# Fitting a helical minibinder to a STAS/SEC14 domain

How do you cover a patch of greasy helix when polar loops and charged side chains lie right beside it? That is the problem posed by this site on a STAS/SEC14 domain-containing protein from Flavobacteriaceae. Nobody has measured binding here: every structure and outcome comes from a predictive model.

Target: MSKKVDLEFGSVEFYDSFAVGVINEGVDLKSCENKYLLNTFENEYKNKPFGFISNRIHSYSVDPTVYKETSELKNLVAIAVVMSNPVQRLSVEIEKLFFDKPFEYFMDLEEAKNWIKTRVQ

Starting binder, 92 residues: MSEEEEIKEEIDEEVEEIEEIIKYAAKNAKGRKIFKELLEIVEEFQQYRKPVFKEPEDEEKRKEAIKLLKQALKQIKRFLAYVLEQIKEKKQ

Backbone model:
Amino acid sequence: MSKKVDLEFGSVEFYDSFAVGVINEGVDLKSCENKYLLNTFENEYKNKPFGFISNRIHSYSVDPTVYKETSELKNLVAIAVVMSNPVQRLSVEIEKLFFDKPFEYFMDLEEAKNWIKTRVQ
Amino acid sequence: MSEEEEIKEEIDEEVEEIEEIIKYAAKNAKGRKIFKELLEIVEEFQQYRKPVFKEPEDEEKRKEAIKLLKQALKQIKRFLAYVLEQIKEKKQ
């Protein structure tokens, strides 16, 4: 059974070893929003290793500085991005350059879940 | 000129500017690896850009693709500016 947390800018669904996030249309995800998101991860996983799946069913933008903060969360071991349109790959490729742990993109949520499970020890 | 043609011309101008900046930085900056990677992404952007205005045939799908293309371009610019600022700060 998964848990779901609603935020003003999106939602997160928590599984045993990974979380799936959906950010609302038009959001500009900055440090403030990111810290809220990271706080939900810390509350749910504490020190347990986990992965994060960004399910991009809406279009939103990301401030590059959030990846420094996100990388500092030691028990976040990998990020997967699920794209709904192949054009999204262009911005996701750039984001990948700024995250210093495993980061991959997919067109299918189940493939992303499977990949994340291989990354979590 | 149609709205789509105006958007295409705007995108064309912006991506050309970005490409010139990245090429100049790749020649003149230490840490050229990041600029080569960014240049590869810009080249890929060019490949996606060309068919967006002719495919998909569905008008709503085409409008969505154009919106995503504009957002990708905005993100490329934002991340490029961030990289350039980080390099400038480290020279100090």

The binder meets the target with helices 2 and 3. Each step mutates the current lead, initially this starting design.

## Helix 3 and the target's Ser59 loop

Step 1 combines E64T and A72R. Binder Glu64 only grazes target Asn85, while Ala72 rests on target Leu90. The interface after these mutations is plausibly far less stable. The model cannot place the binder with confidence, so there are no contacts to interpret. A long, charged arginine may not fit in alanine's space, but the two mutations cannot be separated.

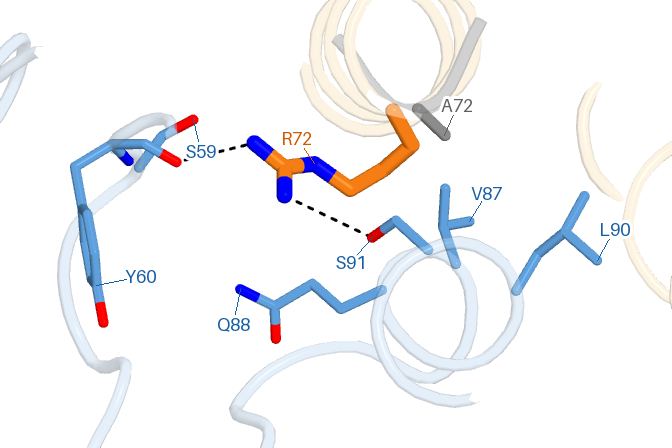
A72R near target Val87, Leu90 and Ser91, with the old side chain gray, the new one orange and target residues blue. In every panel, a dashed line is a polar contact in that particular model; only those that persist from model to model count as bonds in the text.

Step 2 pairs Q71R with A72V. Binder Gln71 hydrogen-bonds to target Ser59, and Ala72 touches target Leu90. Here's what the pair does in the model: it lowers affinity. Arg71 forms a salt bridge with target Glu25 and Val72 adds target Val87, but binder Leu68 and Leu69 lose packing on target Gln88 and Val87, respectively. The new contacts may come at their neighbors' expense.

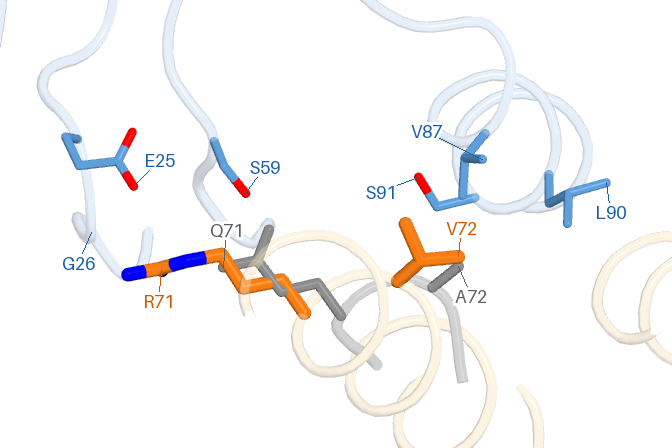
Q71R and A72V with target Glu25, Ser59, Val87 and Leu90.

Step 3 is Q75T. Binder Gln75 lies against target Ser61 and Ser91 and hydrogen-bonds to the Val62 backbone. The mutation yields a binder predicted to match the current lead. Threonine gives up that bond and packs on target Pro64, Ser91 and Ile94, while binder Lys74 gains a salt bridge to target Asp28, perhaps an even trade.

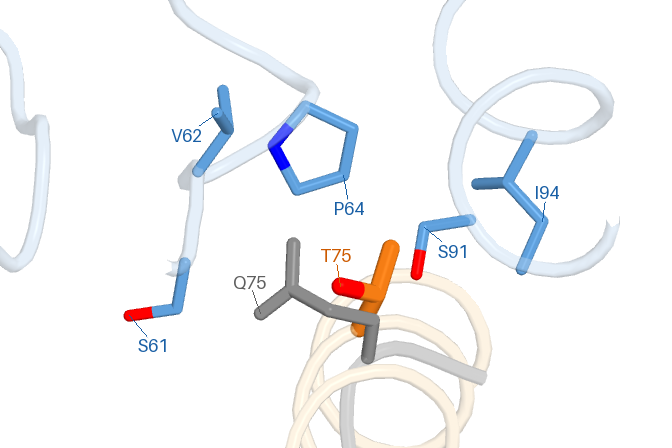
Q75T among target Ser61, Val62, Pro64, Ser91 and Ile94.

Step 4 brings L68Q and Q71H. Binder Leu68 covers target Asn85, Val87 and Gln88, and Gln71 bonds to target Ser59. This variant's engagement likely remains steady. Gln68 now bonds to target Ser59 and still touches Val87, while His71 bonds to the target's Tyr60 backbone. The loop apparently accepts different polar partners.

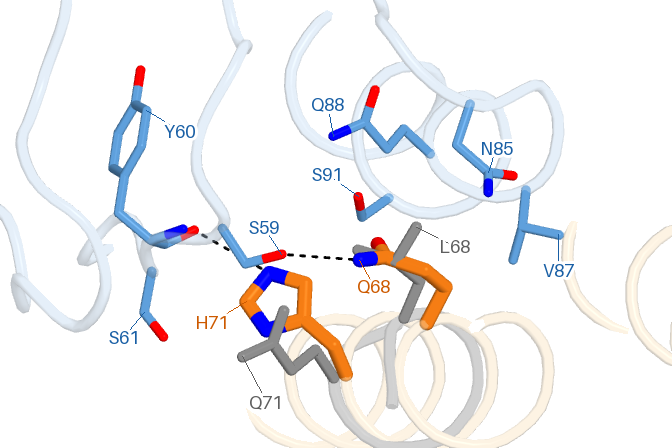
L68Q and Q71H beside target Ser59, Tyr60, Ser61 and Val87.

## The target's hydrophobic patch

Step 5, F45M, replaces a helix 2 ring that sits on target Leu90. On this target it is a probable wash. Methionine makes the same contact, suggesting that aromaticity is dispensable here.

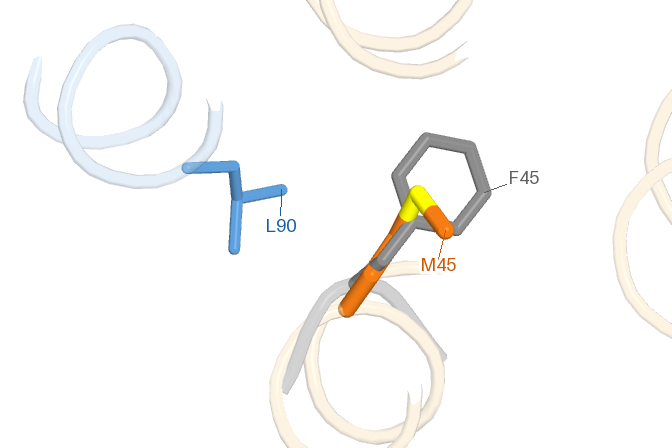
F45M against target Leu90.

Step 6 is F79I. Binder Phe79, on helix 3, packs against target Pro64, Ile94, Glu95 and Phe98. The resulting interface is plausibly less stable. Isoleucine loses Glu95 but keeps the rest, and a branched chain may fill this space less well than a flat ring.

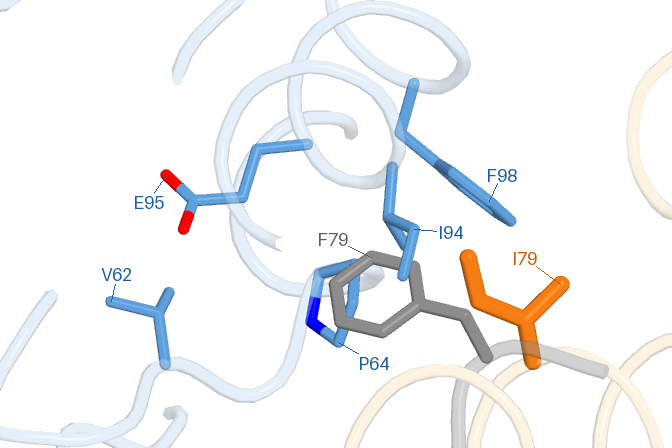
F79I with target Pro64, Ile94, Glu95 and Phe98.

Step 7 combines A72T, at the target Leu90 contact, with F79H, in that same Pro64–Phe98 pocket. Here's what the model expects: affinity rises, and this becomes the current lead. Thr72 adds target Ser91. His79 keeps a ring against target Pro64, Ile94 and Phe98 and hydrogen-bonds to Tyr67, while binder Tyr48 gains bonds to the target backbone. Modest polarity may suit both spots, though neither mutation can claim the credit alone.

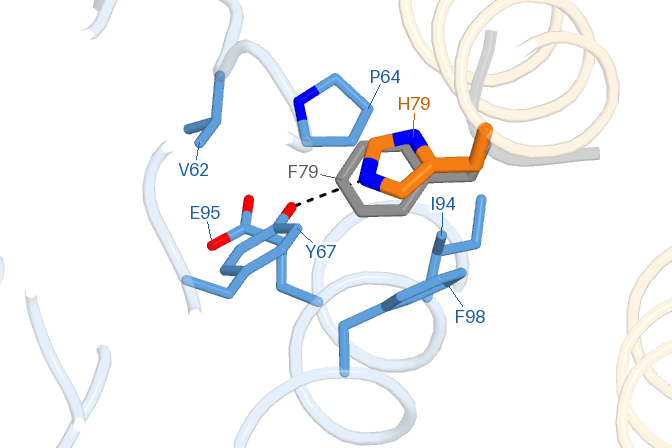
F79H with target Pro64, Tyr67, Ile94 and Phe98.

Step 8 makes L38I and F45V on helix 2, where the old residues touch target Leu97 and Leu90, respectively. The pair yields a much looser binder in the prediction. Both contacts survive and Ile38 adds target Ile94, but binder Tyr48 loses its backbone bonds and Ile41 leaves target Leu97. Two beta-branched residues, both less helix-friendly, may disturb how helix 2 sits.

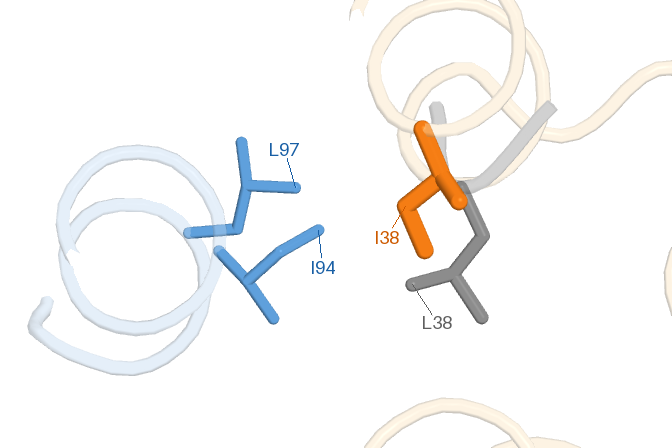
L38I next to target Ile94 and Leu97.

## Along helix 3

Step 9, Q71N, shortens the binder's partner for target Ser59. The variant's engagement likely holds steady. Asparagine bonds to the target's Tyr60 backbone instead, apparently an adequate substitute.

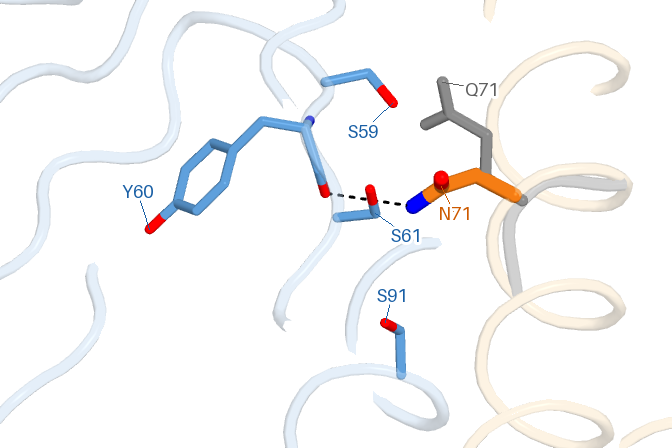
Q71N near target Ser59, Tyr60 and Ser61.

Step 10 is R78Q. Binder Arg78 forms salt bridges with target Asp28 and Asp63 and packs on Pro64. The verdict is a probable, and large, impairment. Glutamine finds no lasting contact, presumably because it lacks both the charge and the reach to engage the two carboxylates.

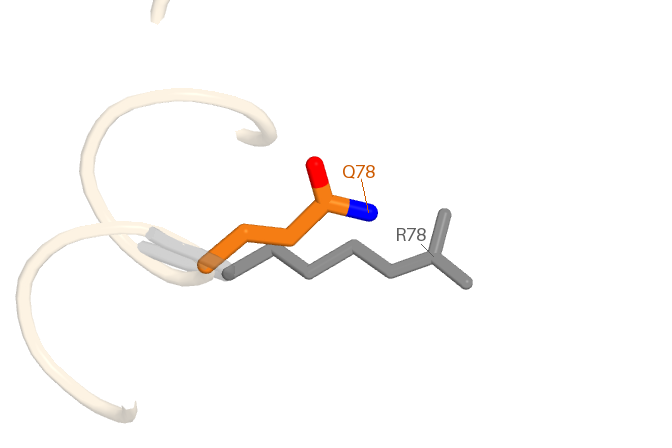
R78Q, with the old binder laid onto the new pose and no target residue close enough to draw.

Step 11, V83G, removes a binder side chain resting on target Phe98. The interface is plausibly as stable as before. Glycine hardly meets Phe98, and binder Tyr48 loses its backbone bonds, so neither interaction looks essential.

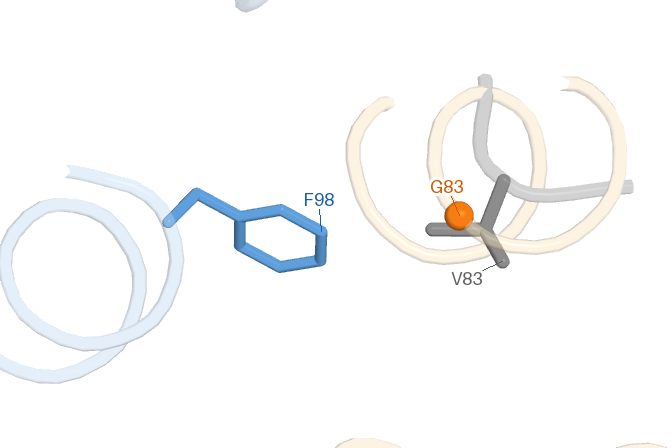
V83G beside target Phe98.

## Around the target's Val87

Step 12 is Y48E, on helix 2. Binder Tyr48 packs on target Val87 and bonds to the backbone of Pro86 and Val87. Here's the predicted effect: affinity goes up, and the mutation joins the current lead. Glu48 forms a salt bridge with target Arg89, which seems to be worth more than the tyrosine's contacts.

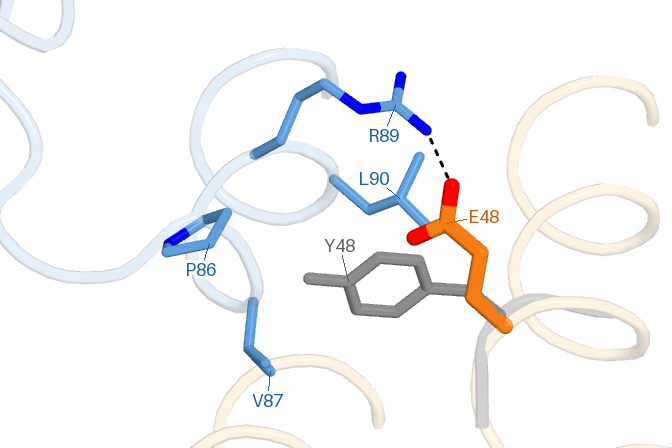
Y48E with target Pro86, Val87 and Arg89.

Step 13, L69F, enlarges a helix 3 residue touching target Val87. It yields a binder modelled as far looser. Phenylalanine still touches Val87, while distant binder Ile34 loses target Phe98. The contacts do little to explain so large a drop.

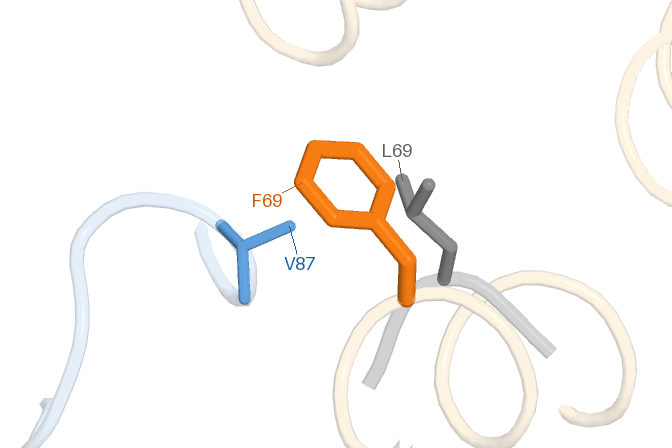
L69F against target Val87.

Step 14 tries L69Y at the same Val87 contact. Engagement likely fades sharply. Tyrosine also keeps that contact, but helix 2's packing rearranges, with binder Ile34, Glu37 and Ile41 each losing a partner. Taken together, the two variants suggest that a ring is too bulky here.

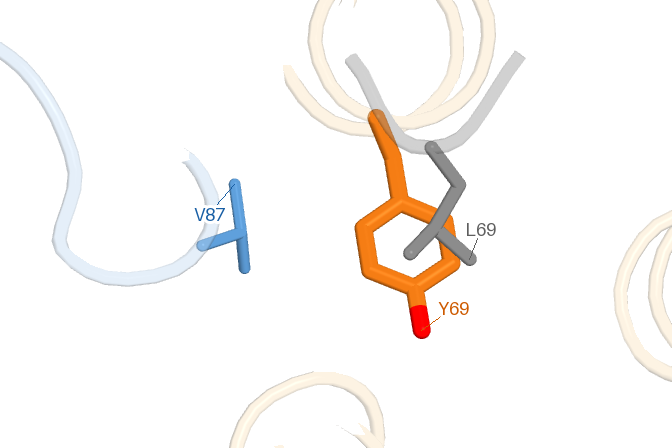
L69Y against target Val87.

## Helix 3 and the helical face opposite

Step 15 pairs T72V with H79F. Binder Thr72 touches target Leu90 and Ser91, and His79 bonds to target Tyr67. The result is a probable impairment. Val72 swaps target Leu90 for Val87, and Phe79 cannot make the Tyr67 bond. This fits a preference for some polarity, again without showing which position matters more.

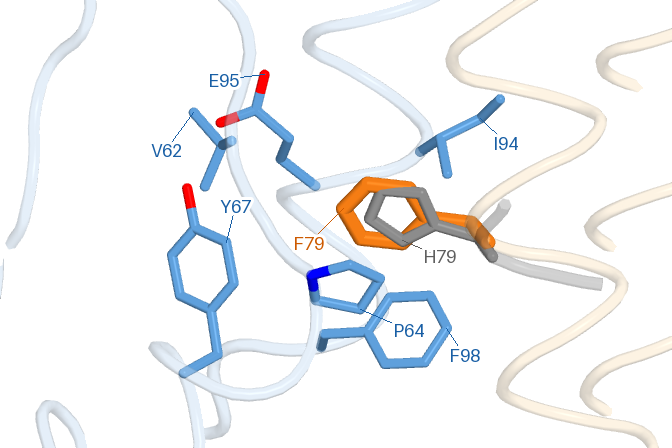
H79F with target Pro64, Tyr67, Ile94 and Phe98.

Step 16, L68K, changes the binder residue covering target Asn85, Val87 and Gln88. The interface is plausibly just as stable. Lysine merely brushes target Ser59, and the pose shifts, bringing binder Phe35 onto target Leu97 and Leu38 onto Glu93 and Ile94. That repacking may offset the loss.

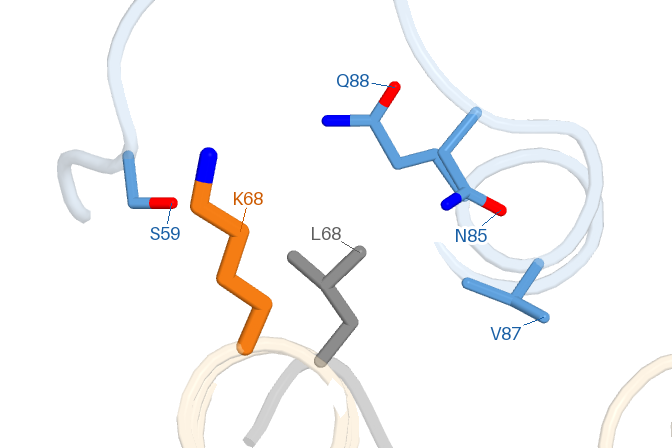
L68K near target Ser59, Asn85, Val87 and Gln88.

## The charged borders

Step 17 is I41E. Binder Ile41, on helix 2, packs against target Leu90, Glu93, Ile94 and Leu97. Here's what it does in the model: it raises affinity, so it enters the current lead. Glu41 forms another salt bridge to target Arg89, while binder Leu38 gains target Ile94 and Phe45 gains Val87. These gains seem to outweigh the lost packing and the like charge of nearby target Glu93.

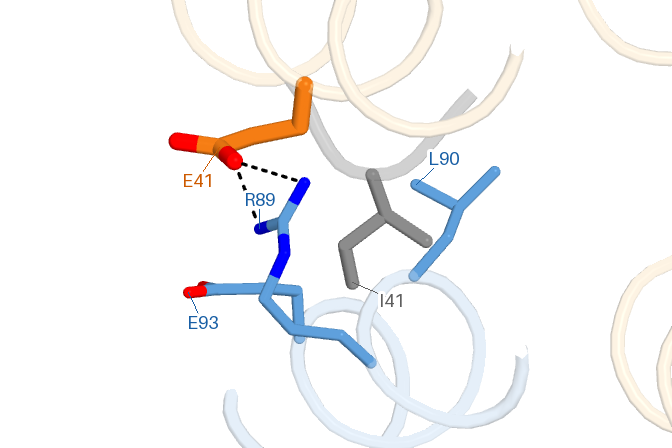
I41E with target Arg89, Leu90 and Glu93, the old binder laid onto the new pose.

Step 18 combines Q75T and R78Q. Both old residues bond to the target's Val62 backbone, and binder Arg78 also bridges target Asp28 and Asp63. The pair yields a predicted looser binder. Both replacements only skim the target. Since Q75T alone looks neutral in an earlier background and R78Q alone costs heavily, the missing arginine is the likelier cause.

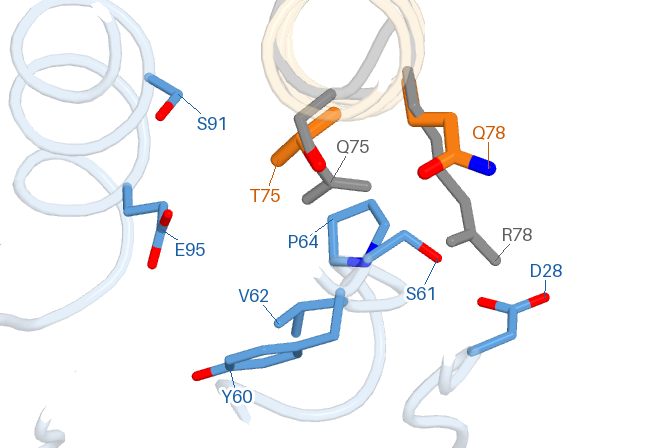
Q75T and R78Q with target Asp28, Ser61, Val62 and Pro64.

## What this target wants

The best design comes from step 17 and carries I41E, Y48E, A72T and F79H. Its interface is modelled with confidence, and it is predicted to bind far better than the start.

Final binder: MSEEEEIKEEIDEEVEEIEEIIKYAAKNAKGRKIFKELLEEVEEFQQERKPVFKEPEDEEKRKEAIKLLKQTLKQIKRHLAYVLEQIKEKKQ

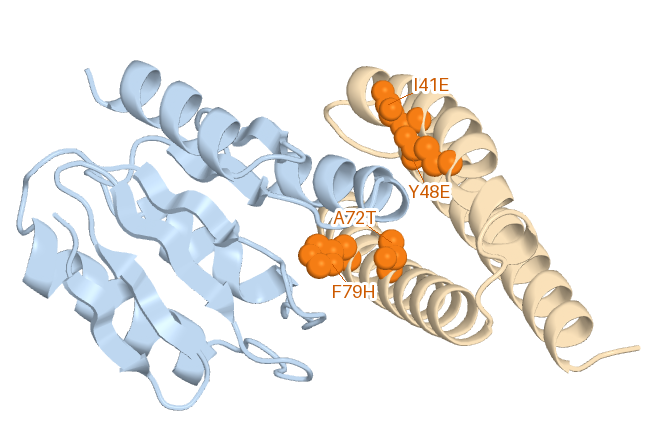
The final complex, with the target pale blue, the binder pale orange and side chains that differ from the start as orange spheres.

The predictions favor complementary charges around a hydrophobic center: binder Arg78 for target Asp28 and Asp63, and glutamates at binder 41 and 48 for target Arg89. Between them, binder Leu38, Phe45, Ile76 and Leu80 cover target Val87, Leu90 and Ile94, with methionine acceptable at 45. Binder position 79 prefers a ring, and histidine there, bonded to target Tyr67, does best in combination with Thr72.

Binder positions 68, 71, 75 and 83 tolerate some change in the model. The predictions argue against losing the charge at 78, putting an aromatic at 69 or isoleucine at 79, and combining beta-branched residues at 38 and 45. Valine and arginine at 72 also deserve caution, although each appears only alongside another mutation.